The binder in this run covers a mostly helical surface of ribosomal RNA large subunit methyltransferase H. Tyrosines, methionines and other greasy side chains lie there beside charged glutamates and arginines, with loops completing the patch.

Target sequence: MMNINIIAVGKLKEKYLSDACAEYSKRLKAFCNLKIYEVNECRLPENPSEKDIIKCLEHEAADIMKLCKGYLISMCIEGRQLSSVKFSEKIENAGVSGTSTVSIVIGSSHGIADSVKQMSDFKLSMSEMTFPHQLARVMLLEQLYRAFQISHGGKYHK

Starting binder, 63 residues: ESPSEAFMRYMEKNPGFNIPVLDALIRILLTRPKLIKEAVKKLDKAKTEEEKMKILEELEKRQ

The predicted pose of the binder on its target:
Amino acid sequence: MMNINIIAVGKLKEKYLSDACAEYSKRLKAFCNLKIYEVNECRLPENPSEKDIIKCLEHEAADIMKLCKGYLISMCIEGRQLSSVKFSEKIENAGVSGTSTVSIVIGSSHGIADSVKQMSDFKLSMSEMTFPHQLARVMLLEQLYRAFQISHGGKYHK
Amino acid sequence: ESPSEAFMRYMEKNPGFNIPVLDALIRILLTRPKLIKEAVKKLDKAKTEEEKMKILEELEKRQ
Repeated sequence: MMNINIIAVGKLKEKYLSDACAEYSKRLKAFCNLKIYEVNECRLPENPSEKDIIKCLEHEAADIMKLCKGYLISMCIEGRQLSSVKFSEKIENAGVSGTSTVSIVIGSSHGIADSVKQMSDFKLSMSEMTFPHQLARVMLLEQLYRAFQISHGGKYHK
Repeated sequence: ESPSEAFMRYMEKNPGFNIPVLDALIRILLTRPKLIKEAVKKLDKAKTEEEKMKILEELEKRQ
């Protein structure tokens, strides 16, 4: 059974988001060993400079990198978009290549440090549109469930 | 207002949301985001879960 590590910067601030994540996480337990790690979001001053943001992102990167194992995917807007079928293939291929672990990183509203992106085996974008980072977690979990349904012949993907 | 903002506003306003409705809204947001504002507007007027699912099924069937 594959190990899926989701490393997310920050906490979900709304009950409806945490409930949605809990539902998809429950469904995913049939297919993988899922772990969700929340990394503390670095605090920024009011009206932060680009330098302030970069420094904060690198602090978060240190905590993120401690948790990354196996095949590393970073979620970023400049990443490559995949169909649900292609995403399913990518997850499945990571398992076949001898790694049993996929780590997926979701940054804060300011993104992910360049150092983490450069170490990633794949950069994934969910859409040309930017999603709030907390909603991105819900959407990633749903897409993972869909990917496992596809590879296991489920009816969910339609 | 963006499609994701409309989605989040609807979910916040409707605590205790129905899981099949969540599944459908996520699908729409990922595949046809321009339909989210119409979806939310119609869902706000629906009185039953059956009505909500019919609305979402119709929207997902569009080209």

Every structure and outcome here is a computed prediction, with no measured affinity behind it. Each variant adds mutations to the best binder so far, called the parent. The first parent cannot be placed reliably on the target.

## Variant 1

Q: What do L to K at position 22 and D to H at position 23 do?

A: Predicted binding is weaker. Both sit in the binder's second helix, but neither design docks convincingly, so contacts cannot explain the drop.

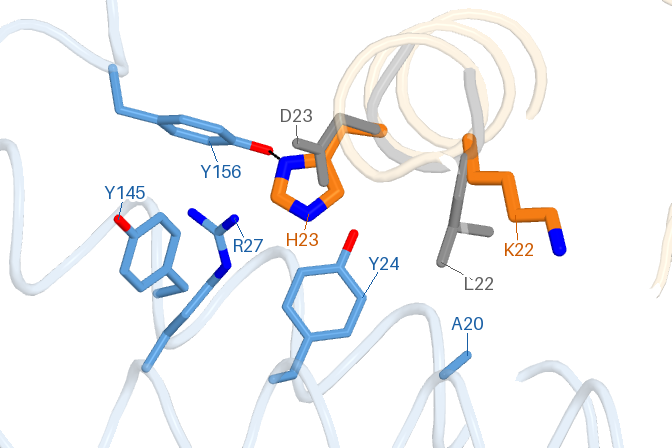
The mutations at positions 22 and 23, old side chains gray and new ones orange, with target A20, Y24 and R27 in blue. Each close-up shows one of several predicted models, with close polar atoms joined by dashes; the text counts only contacts that most of the models share.

## Variant 2

Q: What about D to S at position 23 alone?

A: The modelled interface improves greatly, and this becomes the parent. The binder now settles into place, its S23 hydrogen bonding to target E142, R146 and Y156 and resting against that tyrosine. Aspartate was probably repelled by target E142, whereas small, neutral serine can donate a hydrogen bond to it.

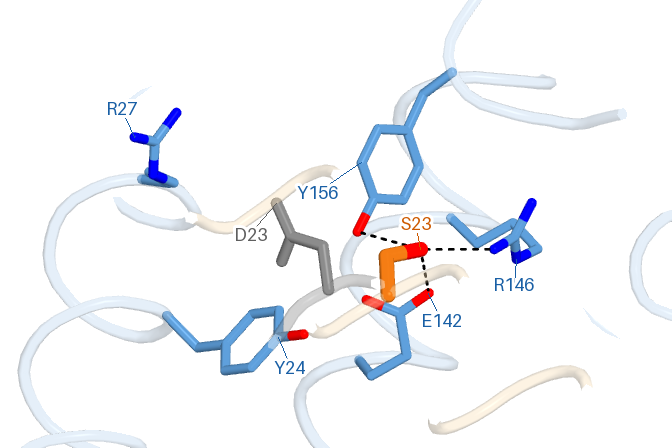
D to S at position 23, with target E142, R146 and Y156.

## Variant 3

Q: How do I to F at position 19 and I to T at position 26 fare?

A: They are expected to help, and both are kept. Binder F19 retains isoleucine's contacts with target E23, Y24 and R27 and also reaches Y145. Binder T26 touches target V138 and M139 as well as E142. Other contacts shift: binder R27 gains a salt bridge to target E142, while binder F17 leaves target Y16. Broader packing may explain the gain, though neither mutation is isolated.

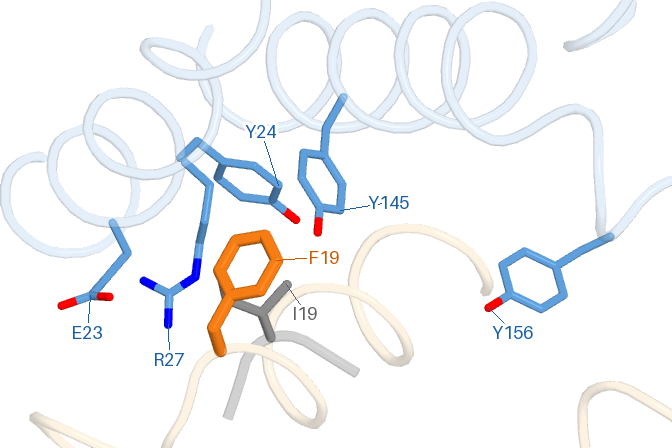
I to F at position 19, with target E23, Y24, R27 and Y145.

## Variant 4

Q: What follows from V to I at position 21 and L to I at position 30?

A: Predicted binding is stronger, giving a new parent. Binder position 21 makes no lasting target contact, and I30 meets target M126, M139, E142 and Q143 just as leucine did. The contacts leave this gain unexplained.

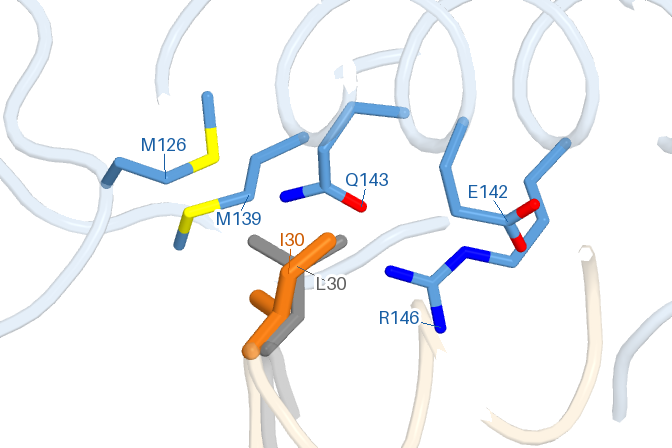
L to I at position 30, with target M126, M139, E142 and Q143.

## Variant 5

Q: What happens with E to V at position 12, F to H at position 17 and S to F at position 23?

A: The modelled interface deteriorates sharply, leaving no dependable placement. Phenylalanine cannot reproduce the hydrogen bonds from binder S23 to target E142 and Y156, and may crowd them. The other mutations could disturb packing against target Y16, D19 and A20.

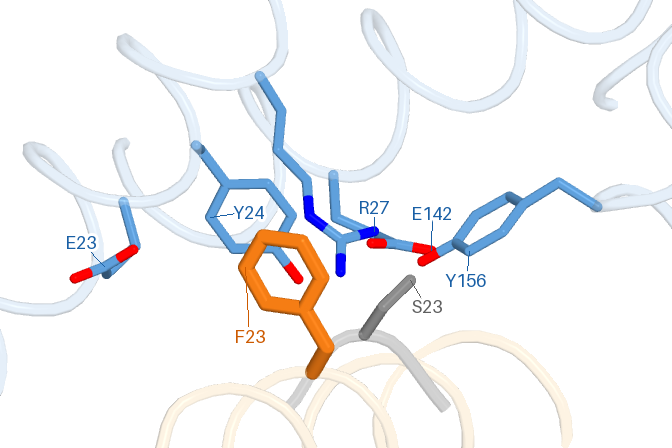
S to F at position 23, with target E142 and Y156.

## Variant 6

Q: And F to D at position 19 with I to Q at position 30?

A: This pair is expected to hurt badly, and the binder's position becomes uncertain. Polar groups replace hydrophobic ones that lay against target Y24 and Y145 at one site and M126 and M139 at the other. Burying them is probably costly.

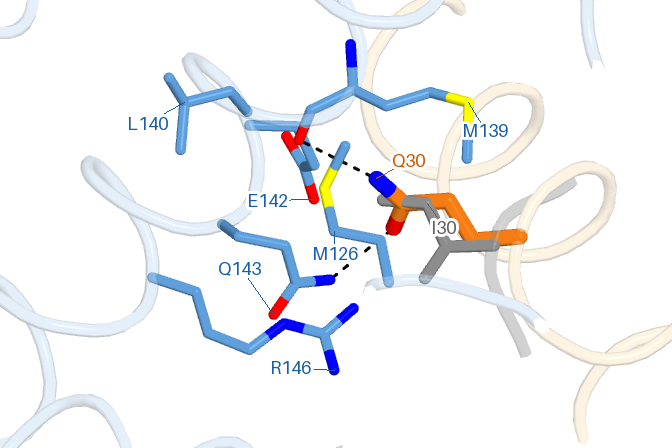
I to Q at position 30, with target M126, M139 and Q143.

## Variant 7

Q: What comes of E to N at position 12, F to V at position 19 and S to V at position 23?

A: Predicted binding is far weaker, with no trustworthy docking. Valine is likely too short at binder position 19 to reach target Y145, and at 23 it offers target E142 no hydroxyl.

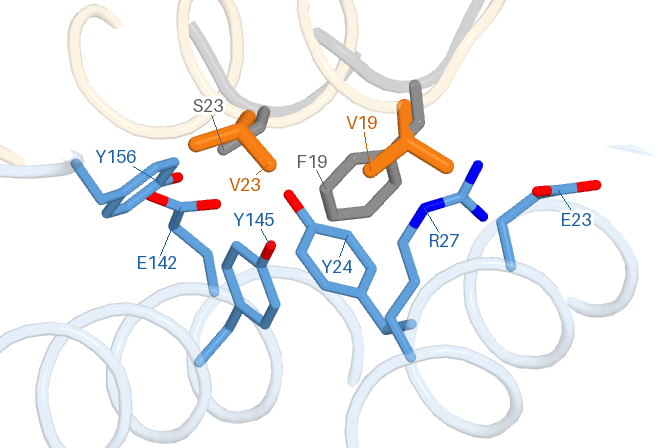
F to V at position 19 and S to V at position 23, overlaid on the parent's pose, with target Y24, E142 and Y145.

## Variant 8

Q: How do F to Y at position 19 and R to K at position 27 compare with the parent?

A: The modelled interface deteriorates greatly. Binder Y19 keeps the ring's contacts and adds a hydrogen bond to target Y156. Binder K27 bonds to the backbone of target K158, but loses the salt bridge to target E142 while staying near positive R146. That unbalanced charge, or the cost of burying tyrosine's hydroxyl, may outweigh the new bonds.

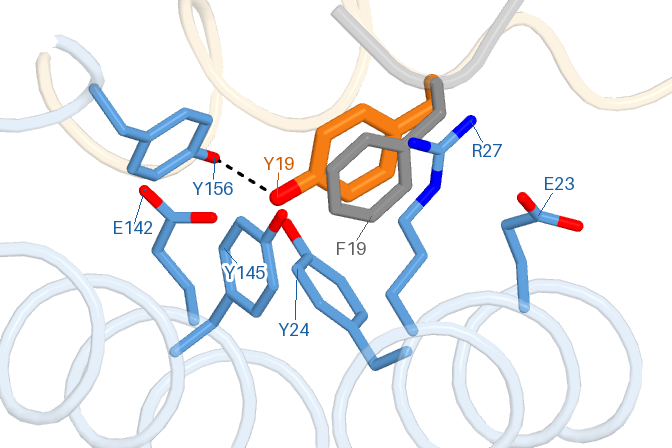
F to Y at position 19, with target Y24, Y145 and Y156.

## Variant 9

Q: What is the effect of E to K at position 12, L to F at position 25 and K to E at position 34?

A: Predicted binding is stronger, and all three carry forward. In the binder's first helix, K12 still leans on target Y16 but removes a negative charge from beside target E14. Binder S4 and M8 gain contacts with target F131 and P132, respectively. Relieved repulsion is plausible, though binder positions 25 and 34, off the interface, could contribute indirectly.

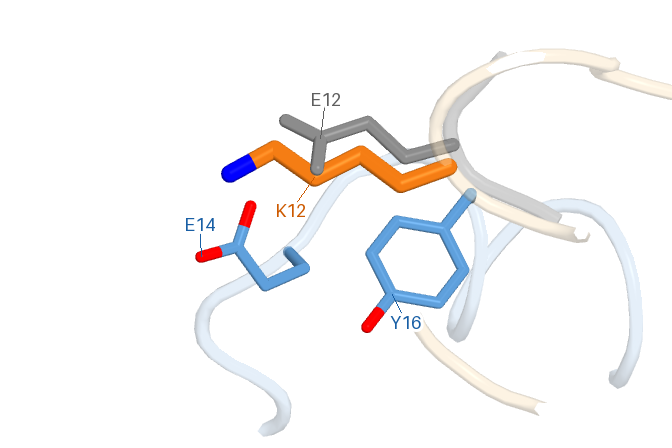
E to K at position 12, with target E14 and Y16.

## Variant 10

Q: What does M to Y at position 11 do?

A: It is expected to hurt. Both side chains touch target Y16, so the contacts offer no clear cause. Flexible methionine may simply fit that ring better.

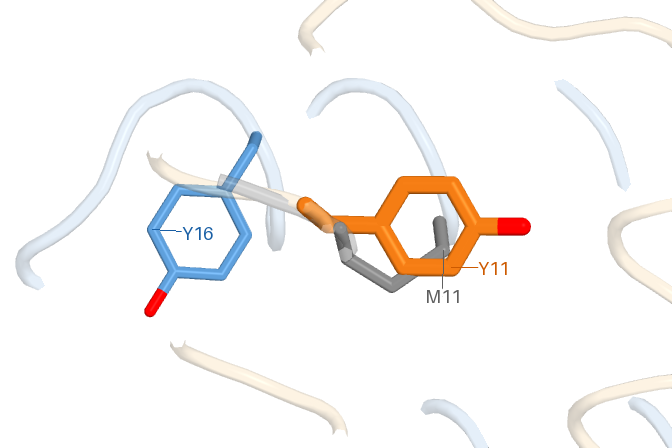
M to Y at position 11, with target Y16.

## Variant 11

Q: What about K to E at position 41 and E to D at position 49?

A: Predicted binding is about the same, so the parent stays. These positions, in the binder's third and fourth helices, have no persistent target contact before or after.

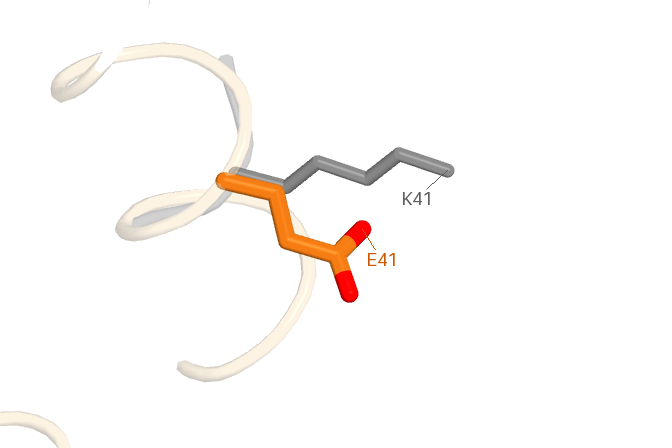
K to E at position 41, with no target residue near enough to draw.

## Variant 12

Q: How do R to K at position 32 and K to E at position 37 fare?

A: The modelled interface holds roughly steady, and neither is kept. Both binder positions, one in a loop and one in the third helix, remain without a regular target partner.

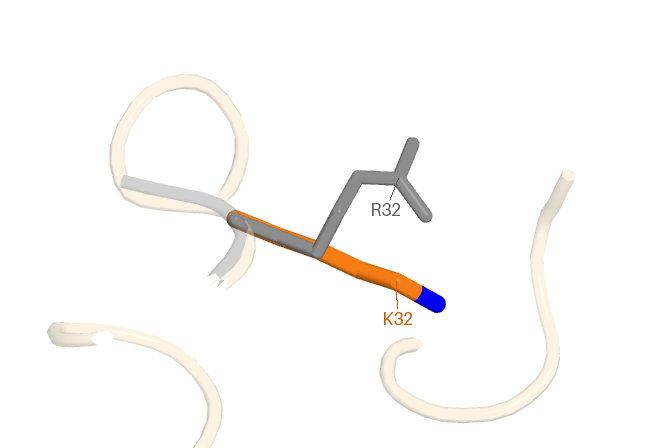
R to K at position 32, with no target residue within drawing range.

## Variant 13

Q: What follows from K to F at position 12, F to H at position 17 and S to Y at position 23?

A: Predicted binding is much weaker, and no clear binding mode remains. In the parent, binder K12 meets target Y16, F17 only grazes target E23, and S23 hydrogen bonds to target E142. A bulky ring at 23 is again suspect, but variant 5 also shares the histidine at 17.

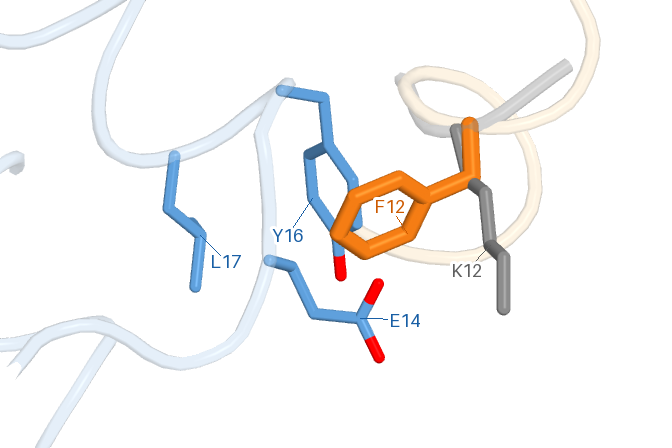
K to F at position 12, overlaid on the parent's pose, with target E14, Y16 and L17.

## Variant 14

Q: What happens with S to M at position 4, F to I at position 19 and I to V at position 30?

A: Together they are expected to hurt severely, and reliable docking disappears. Smaller side chains may loosen packing against target Y145 and M139, while methionine may crowd target F131. Variant 2 docks with isoleucine at 19, so that mutation is unlikely to be the whole story.

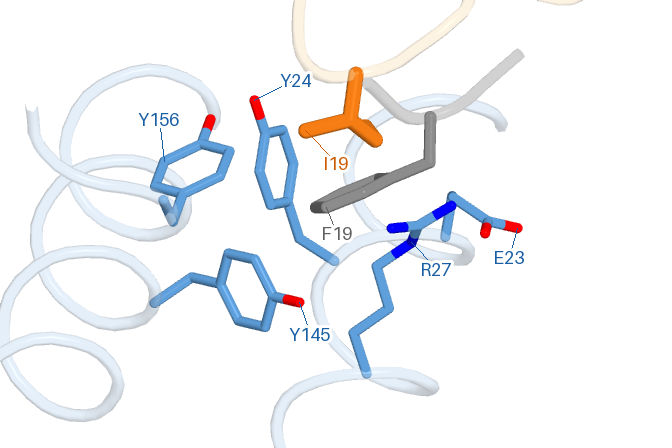
F to I at position 19, with target Y24, R27 and Y145.

## Variant 15

Q: And S to K at position 23 with P to M at position 33?

A: The modelled interface deteriorates drastically, leaving the binder without a settled position. Lysine might seem to suit target E142, but may be too long for serine's place. Replacing binder P33, which rests on target M129, could also alter the start of the binder's third helix.

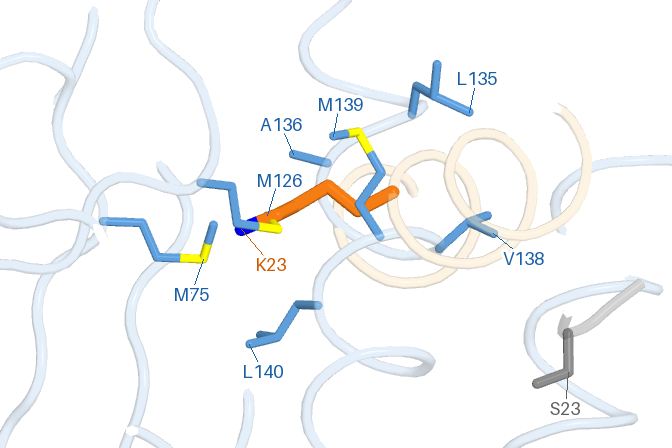
S to K at position 23, overlaid on the parent's pose, with target L135, V138 and M139.

## Variant 16

Q: What comes of R to Y at position 27 and I to K at position 30?

A: Predicted binding is weaker. Binder Y27 lies against target E142 and R146 without a salt bridge. Binder K30 hydrogen bonds to the backbone of target L82, but leaves target E142 and brings a charge near M126 and M139, probably a poor trade.

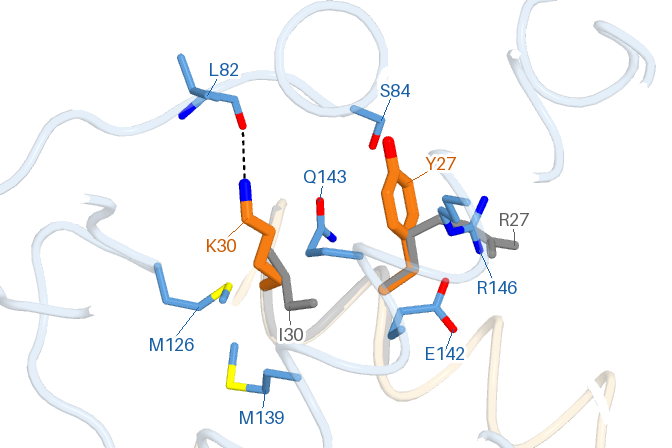
R to Y at position 27 and I to K at position 30, with target L82, M139, E142 and R146.

## Variant 17

Q: What do M to L at position 8 and R to H at position 27 do?

A: Predicted binding is essentially unchanged, and the parent stays. Binder L8 keeps target P132 and L135 but loses Y16. Binder H27 gives up the salt bridge to target E142, yet replaces repulsion from target R146 with a hydrogen bond, and binder E60 forms a salt bridge to that arginine. Gains and losses may cancel.

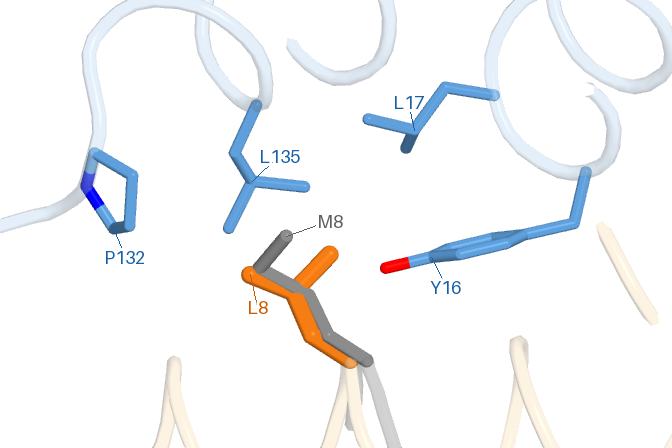
M to L at position 8, with target Y16, P132 and L135.

## What this target wants

The best design is variant 9, with far stronger predicted binding than the start. It carries the new residues K12, F19, I21, S23, F25, T26, I30 and E34.

Final binder: ESPSEAFMRYMKKNPGFNFPILSAFTRILITRPELIKEAVKKLDKAKTEEEKMKILEELEKRQ

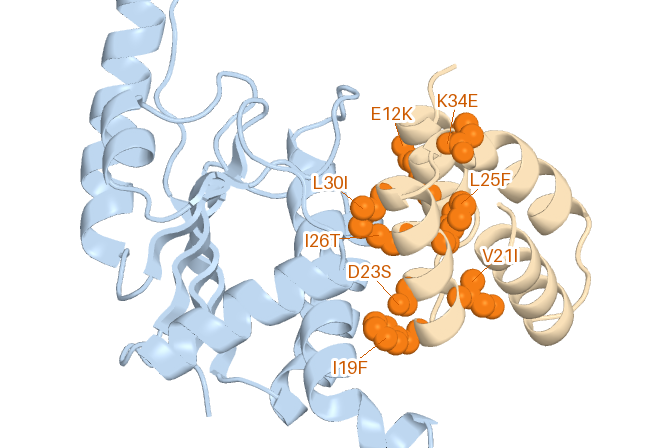
The final complex, with the target pale blue, the binder pale orange and side chains that differ from the start as orange spheres.

The predictions favor an interface built around the binder's second helix. The clearest preference is for small, neutral serine at 23, hydrogen bonding to target E142. Evidence from combined mutations supports phenylalanine at 19 against target Y24 and Y145, threonine at 26 against target V138, and isoleucine at 30 against target M139. Binder position 27 faces the opposite charges of target E142 and R146, and seems to need a polar bond with one of them, as arginine or histidine provides.

In the first helix, the predictions favor hydrophobic residues at 7 and 8 against target L135, methionine over tyrosine at 11, and probably no negative charge at 12 beside target E14. They argue against aspartate or bulky residues at 23 and smaller or more polar ones at 19 and 30, although most of those substitutions appear only alongside other mutations.